# Fitting antibody side chains to a DUF1820 domain surface

This site on a DUF1820 domain-containing protein poses a mixed chemical problem. Isoleucines and aromatic rings, which favor burial, lie beside acidic side chains and backbone groups that need water or a hydrogen-bonding partner. An antibody Fv has to accommodate both.

Target sequence: MAAKPIYRVVFHQQGEVWELYAREIFQSDLWGFIEIEEFVFQDGSKLVVDPSADKLRHTFDGVTRSYLPINSIVRIDEVEREGPARAVKSEGRIAEFPRAPMPPPKGER

Starting Fv: VH: QVQLQESGPGLVKPSQTLSLTCSFSGFSFNTGVQLIGWIRQPSGKGLEWLAHILNSGLEIYNPSLKSRLTISKDTSKNQVSLKITSVTAADTAVYFCAHKEDGVPGFSYWGQGTLVTVSS VL: DIQMTQSTSSLSASVGDRVTITCRASQSIKKYLNWYQQKPGKAVKLLIYYASTLQSGVPSRFSGSGSGTDYTLTISSLQQEDFATYFCQQNLSIRFTFGQGTKLEIK

In silico complex, binder last:
Amino acid sequence: MAAKPIYRVVFHQQGEVWELYAREIFQSDLWGFIEIEEFVFQDGSKLVVDPSADKLRHTFDGVTRSYLPINSIVRIDEVEREGPARAVKSEGRIAEFPRAPMPPPKGER
Amino acid sequence: QVQLQESGPGLVKPSQTLSLTCSFSGFSFNTGVQLIGWIRQPSGKGLEWLAHILNSGLEIYNPSLKSRLTISKDTSKNQVSLKITSVTAADTAVYFCAHKEDGVPGFSYWGQGTLVTVSS
Amino acid sequence: DIQMTQSTSSLSASVGDRVTITCRASQSIKKYLNWYQQKPGKAVKLLIYYASTLQSGVPSRFSGSGSGTDYTLTISSLQQEDFATYFCQQNLSIRFTFGQGTKLEIK
Repeated sequence: MAAKPIYRVVFHQQGEVWELYAREIFQSDLWGFIEIEEFVFQDGSKLVVDPSADKLRHTFDGVTRSYLPINSIVRIDEVEREGPARAVKSEGRIAEFPRAPMPPPKGER
Repeated sequence: QVQLQESGPGLVKPSQTLSLTCSFSGFSFNTGVQLIGWIRQPSGKGLEWLAHILNSGLEIYNPSLKSRLTISKDTSKNQVSLKITSVTAADTAVYFCAHKEDGVPGFSYWGQGTLVTVSS
Repeated sequence: DIQMTQSTSSLSASVGDRVTITCRASQSIKKYLNWYQQKPGKAVKLLIYYASTLQSGVPSRFSGSGSGTDYTLTISSLQQEDFATYFCQQNLSIRFTFGQGTKLEIK
């Protein structure tokens, strides 16, 4: 049986850009969300020089599933193996971040 | 009335890049959660999903072809494009684009398809 | 990847027959299962989504059922225009997969 792919998910979270790794991404019954399951974190001994990876591993300790607004997602990539989880502060405007548009402003409902 | 129309080269030589365009009308591709996908069907065979792009710009690819595929959108032209690099005879198929509208989990509208033949 | 299997590639039936087409997933897909109809020279048509919800404009003789890994499409009284190829498709994963198709032919 072929191994499950690993997905690198990059998304916005409260003024930061988070990078996480997971083996399952599903559509959600919750409108406008995706579900991410089976998070993959590198061995803690490899994280000595990057405290944001430790922070994220701790943040998701005991989390089996997360619901992410799809409009917060910057990109999803299938990768051969996990990298370090990362959280980086976002400075300035996020020009390419899609917005969930309100109904058209002309002829508003 | 929702409509999708595929356009492509008809004939492509091996090793070249196949470029396809889906032109759509009858809906606005900028609200809610929507996607346009590409699906292909070799003669006498089943359907194979290739990629889709969301209205947000998020791109999702079939992993068996991922290094060869590029999907993009041009919302001002109501178009979604697919490129497949390094084509072989195995890429000969009818290519469809299809729309998943907000609130409907399936591809509710499909184009008629365009045949692409890879031949020397 | 989630594999979708339609074990019957071709099925013969007569107008008026009750027809059942089956689809099996390699893992539970939680009813994220769609059915499509394909006829030569026509656009592919969505019949059913979320296993059992009939798409607008689809005749009530079409129905879907199932859960977990096993799903069925039923045509309660086959009409001439129903001779076509039927595909199931899972959309639980963000990477969609289709069954091989079941061709419904006139007997």

All structures and outcomes here are computed by a structure prediction model, with no experimental check. Binder residues are marked HC (heavy chain) or LC (light chain), and unmarked residues belong to the target. Numbering runs sequentially along each chain. Each trial mutates the baseline, the best design so far, and is compared with it.

## CDR-L3 and CDR-H2

Trial 1 makes LC Leu92Trp in CDR-L3, where the leucine rests against Phe26 and forms a backbone-to-backbone hydrogen bond with Gln27. The variant is a poorer predicted binder and is set aside. Its placement on the target is too uncertain to read contacts from, though the indole may be too bulky where the backbones run so close.

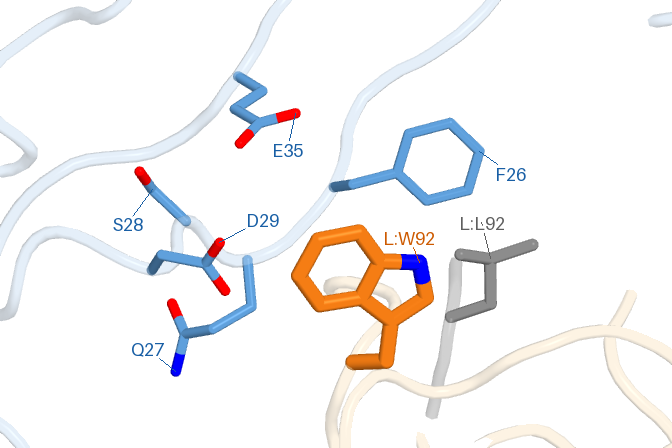
LC Leu92Trp near target Phe26, Gln27 and Asp29, with the old side chain gray, the new one orange and target residues blue. The close-ups each come from a single predicted structure, whose polar contacts are dashed; the description keeps to bonds found in a majority of the models.

Trial 2 introduces HC Leu54Tyr in CDR-H2, replacing a leucine that touches the helical residue Ile70. This is expected to enhance affinity greatly, and it becomes the baseline. The tyrosine still meets Ile70, but the Fv shifts. HC Val33 gains contact with target Gly32 and LC Tyr32 with Gln27, while HC Leu58 leaves Ile76 and LC Asn91 loses a backbone hydrogen bond to Gln27. A broad ring plausibly covers Ile70 better and reseats the interface.

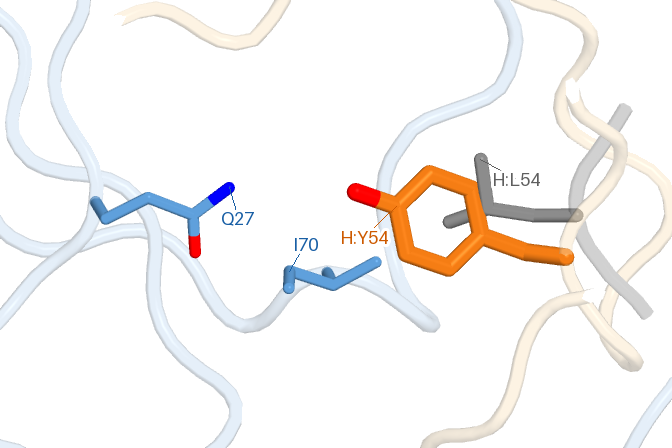
HC Leu54Tyr with target Gln27 and Ile70.

## Around target Trp31 and Phe26

Trial 3 pairs HC Thr31Ser with HC Asp102Glu. The CDR-H1 threonine has no stable target contact, while the CDR-H3 aspartate lies against Trp31 and hydrogen-bonds to it. The pair is predicted to be neutral, so the baseline stands. Neither new residue engages the target steadily, and LC Tyr32 loses its packing against Gln27. The aspartate's contacts therefore seem dispensable, although the mutations are not tested separately.

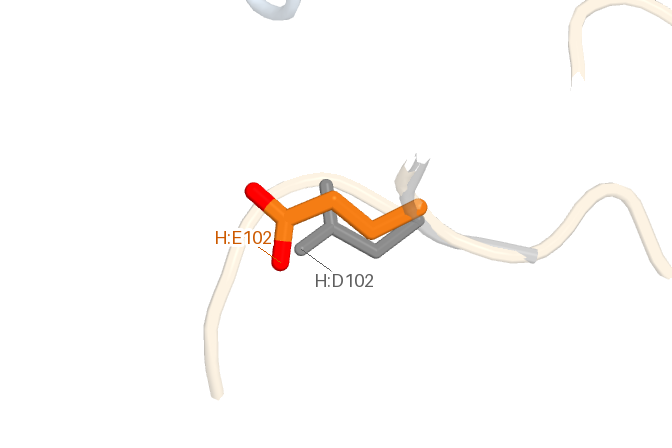
HC Asp102Glu, with the old binder overlaid on the new pose and no target residue near enough to draw.

In trial 4, LC Ser93Ile replaces a CDR-L3 serine that only grazes Ile25 and Gln27. Predicted binding is essentially unchanged, and the serine stays. The isoleucine reaches Phe26, but packing is lost between LC Ile94 and Ile76 and between HC Asp102 and Trp31. The gain and losses may cancel.

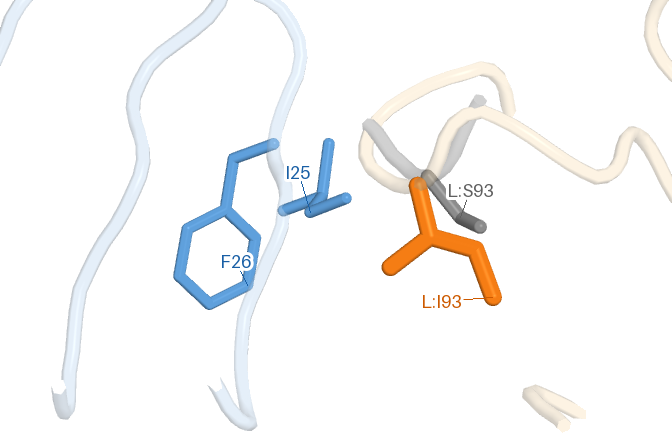
LC Ser93Ile beside target Ile25 and Phe26, with the old binder overlaid on the new pose.

## The target helix at Ile70 and Asn71

Trial 5 tests HC Gly32Leu in CDR-H1, where the glycine's backbone hydrogen-bonds to Asn71. The mutation is predicted to weaken binding and is dropped. The leucine presses against Asn71 in place of that bond, and the Fv moves. LC Ile94 gains a backbone hydrogen bond with Ile25, but HC Val33 leaves target Gly32 and Ile70, and HC Ser56 leaves Asn71. Glycine probably permits a closer approach to the helix.

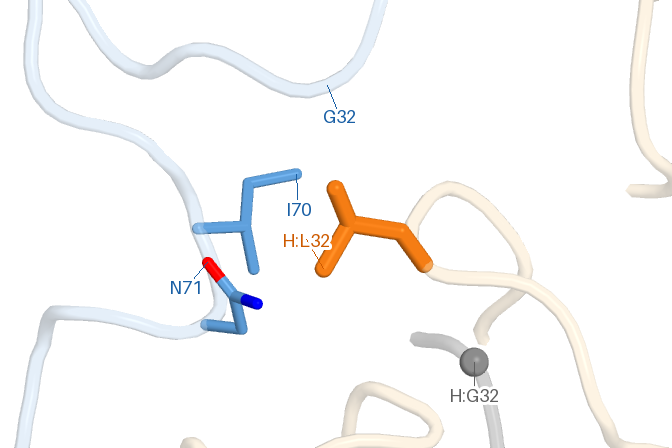
HC Gly32Leu with target Gly32, Ile70 and Asn71.

Trial 6, HC Tyr54Met, exchanges the ring on Ile70 for a flexible chain. The result is a far poorer predicted binder, so the tyrosine is kept. No reliable bound arrangement emerges. Since leucine and methionine both fall well short of tyrosine, hydrophobicity alone appears insufficient here.

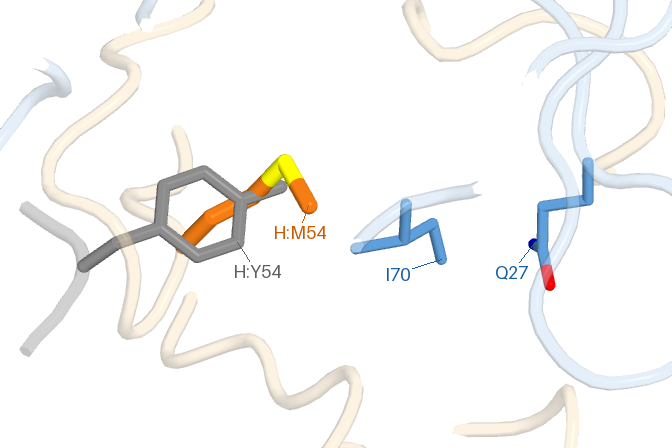
HC Tyr54Met with target Gln27 and Ile70.

Next door, trial 7 makes HC Asn55Leu at an asparagine that only brushes Asn71. It is expected to reduce affinity and is not retained. The leucine finds no lasting contact, and the binding pose changes. The contacts offer little explanation, though asparagine may help shape CDR-H2.

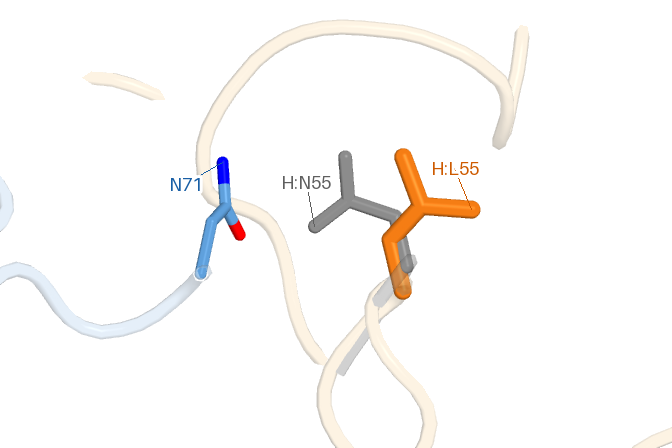
HC Asn55Leu near target Asn71.

## The target strands around Tyr7, Ile76 and Glu78

Trial 8 combines HC Lys100Gln with LC Arg95Tyr. The CDR-H3 lysine scarcely reaches Trp31. The CDR-L3 arginine lies against Tyr7, hydrogen-bonds to it and forms a salt bridge with Glu78. Together the mutations are predicted to be beneficial, and both enter the baseline.

The glutamine remains marginal, while the tyrosine contacts Tyr7 and Glu78 and hydrogen-bonds to the latter. Trp31 now packs with HC Val33 and HC Pro105 instead of HC Asp102, and LC Tyr32 gains a hydrogen bond to the Ser28 backbone. Tyrosine may suit the site by offering both a ring and a donor, but neither mutation can be credited alone.

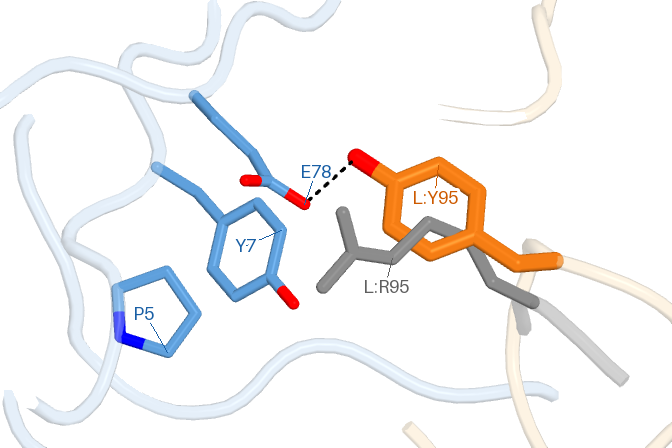
LC Arg95Tyr with target Pro5, Tyr7 and Glu78.

Trial 9 introduces LC Ile94Tyr where the isoleucine sits against Ile76. This is predicted to be deleterious, and the baseline holds. In a shifted pose, the tyrosine meets Phe26, Gln27 and Ile34 instead. LC Asn91 regains its backbone hydrogen bond to Gln27, but LC Tyr95 loses its bond to Glu78 and HC Val33 parts from target Gly32. The larger ring seems to find room at its neighbors' expense.

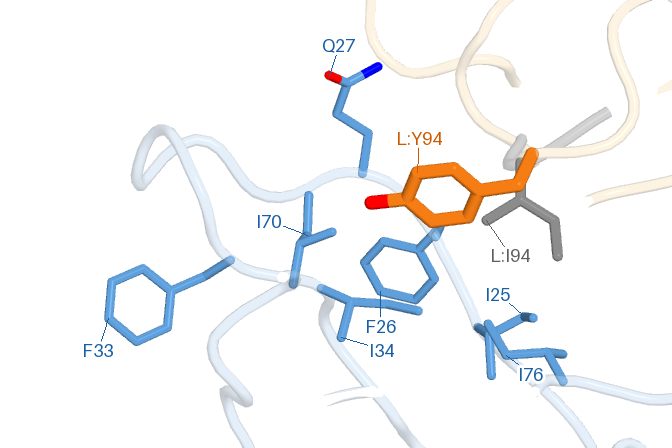
LC Ile94Tyr among target residues including Phe26, Gln27, Ile34 and Ile76.

Trial 10, HC Leu58Val, shortens a CDR-H2 side chain that spans Ile73 and Arg75. Affinity is expected to fall, so the leucine remains. Valine keeps only Ile73, suggesting that reach matters, and a new hydrogen bond from LC Tyr50 to Asp29 apparently does not compensate.

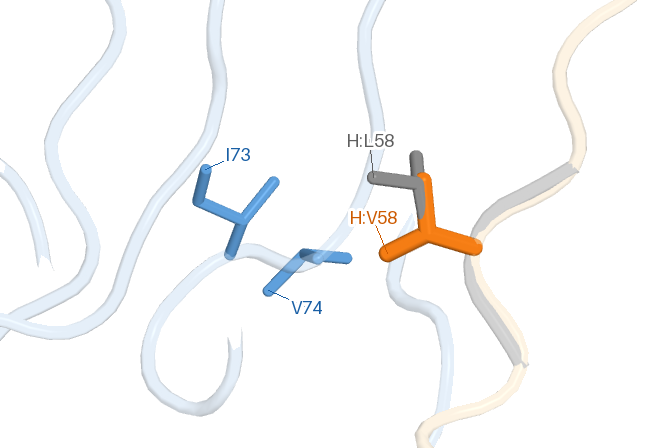
HC Leu58Val near target Ile73 and Val74, with the old binder overlaid on the new pose.

## The target's Asp29 loop and the heavy-chain contacts

Trial 11 makes LC Tyr32Phe in CDR-L1. The tyrosine leans on Gln27 and hydrogen-bonds to the backbone of Ser28 and Asp29. Removing its hydroxyl is predicted to strengthen binding, and the mutation is carried forward. Phenylalanine lies along all three residues. Interface hydrogen bonds must repay the cost of shedding water, so close ring packing may be worth more here.

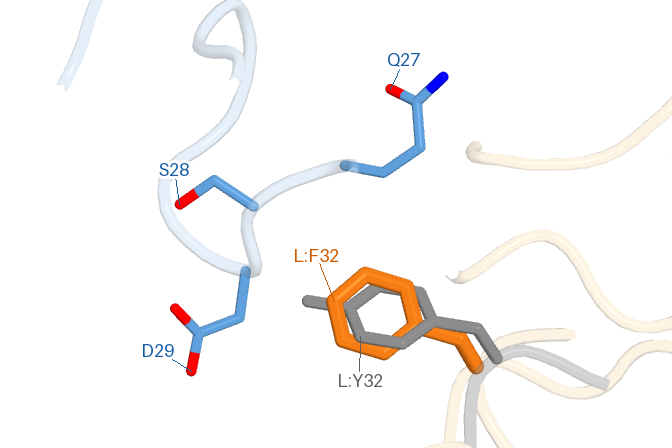
LC Tyr32Phe with target Gln27, Ser28 and Asp29.

In trial 12, HC Val104Leu lengthens a CDR-H3 residue at the fringe of Trp31. No real change in affinity is expected, and the valine is kept. Leucine also only skims Trp31, which probably explains the indifference.

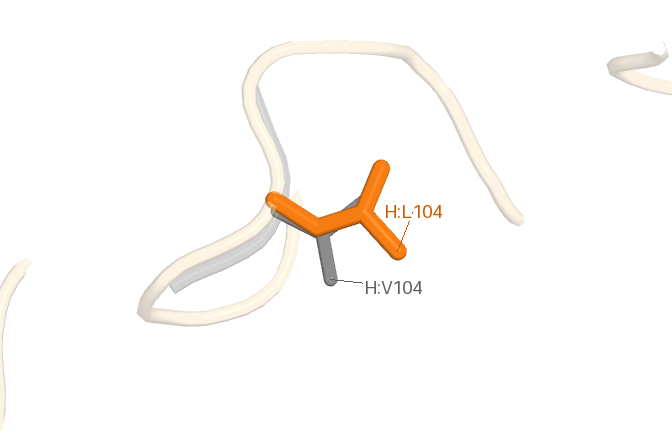
HC Val104Leu, with no target residue close enough to draw.

Trial 13 joins HC Tyr54Val with HC Leu58Asn, altering the ring on Ile70 and the leucine on Ile73 and Arg75. The combination is predicted to weaken binding severely and is discarded. The complex cannot be modelled with confidence. Loss of nonpolar coverage would fit the earlier results at both positions, but each mutation's share is unknown.

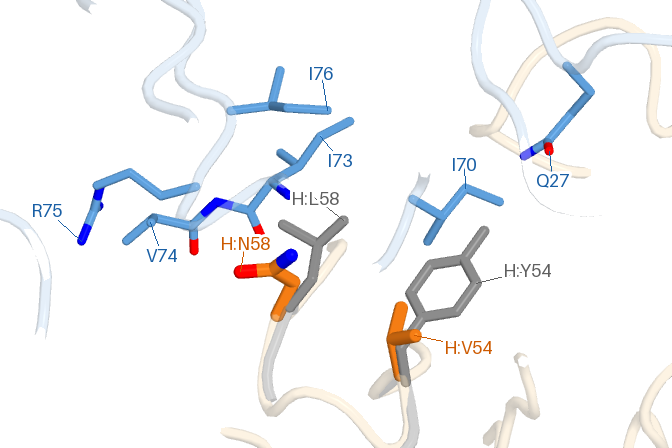
HC Tyr54Val and HC Leu58Asn overlaid on the earlier design's pose, with target residues including Ile70, Ile73 and Arg75.

Trial 14 tests LC Tyr50Phe in CDR-L2, where the tyrosine makes glancing contact with Asp29. The mutation is predicted to be neutral and is not adopted. Phenylalanine does settle against Asp29, but this contact seems to add little.

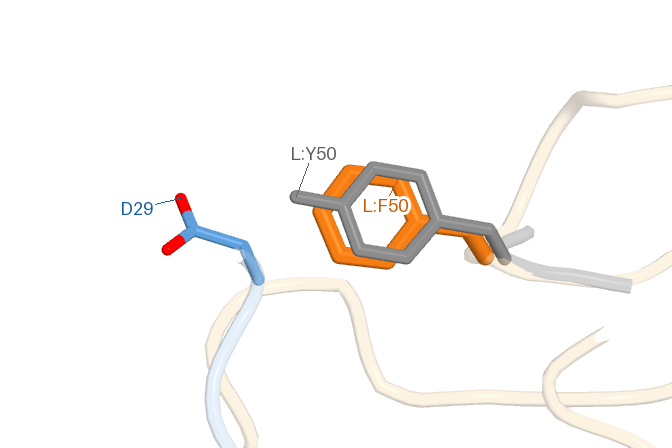
LC Tyr50Phe beside target Asp29.

Trial 15 couples LC Phe32His with LC Asn91Asp. The phenylalanine covers Gln27, Ser28 and Asp29, while the asparagine hardly meets Gln27. The variant is a comparable predicted binder, leaving the baseline in place. Histidine keeps the Gln27 contact and hydrogen-bonds to Asp29, and the new aspartate stays peripheral. HC Gln100 now packs against Trp31, and LC Tyr50 hydrogen-bonds to Asp29. These gains may offset the reduced ring packing.

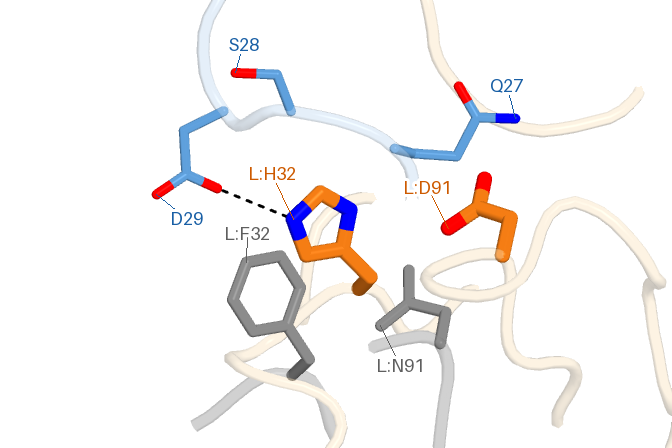
LC Phe32His and LC Asn91Asp with target Gln27, Ser28 and Asp29.

## The interface as a whole

The best design comes from trial 11 and carries HC Leu54Tyr, HC Lys100Gln, LC Tyr32Phe and LC Arg95Tyr. It is a far better predicted binder than the start, with a confidently modelled interface.

Final Fv: VH: QVQLQESGPGLVKPSQTLSLTCSFSGFSFNTGVQLIGWIRQPSGKGLEWLAHIYNSGLEIYNPSLKSRLTISKDTSKNQVSLKITSVTAADTAVYFCAHQEDGVPGFSYWGQGTLVTVSS VL: DIQMTQSTSSLSASVGDRVTITCRASQSIKKFLNWYQQKPGKAVKLLIYYASTLQSGVPSRFSGSGSGTDYTLTISSLQQEDFATYFCQQNLSIYFTFGQGTKLEIK

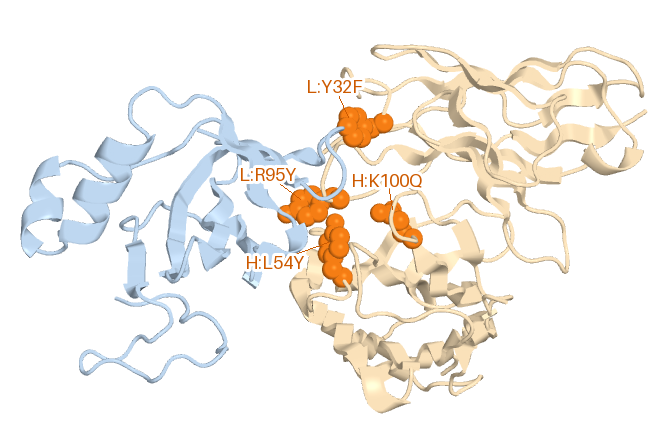
The final complex, with the target pale blue, the binder pale orange and side chains that differ from the start as orange spheres.

The predictions favor aromatic rings at particular places. The clearest is HC Tyr54 on Ile70, followed by LC Phe32 along Gln27 to Asp29, where histidine is tolerated alongside LC Asp91. LC Tyr95 on Tyr7 and Glu78 is favored in combination with HC Gln100.

Around these rings, the predictions favor aliphatic side chains of fitting size: HC Leu58 on Ile73 and Arg75, LC Leu92 on Phe26, and LC Ile94 on Ile25 and Ile76. Near Asn71, they prefer HC Gly32 and HC Asn55 to leucine. They argue against replacing the HC Tyr54 ring with an aliphatic chain, shortening HC Leu58, or putting bulky aromatics in place of LC Leu92 or LC Ile94.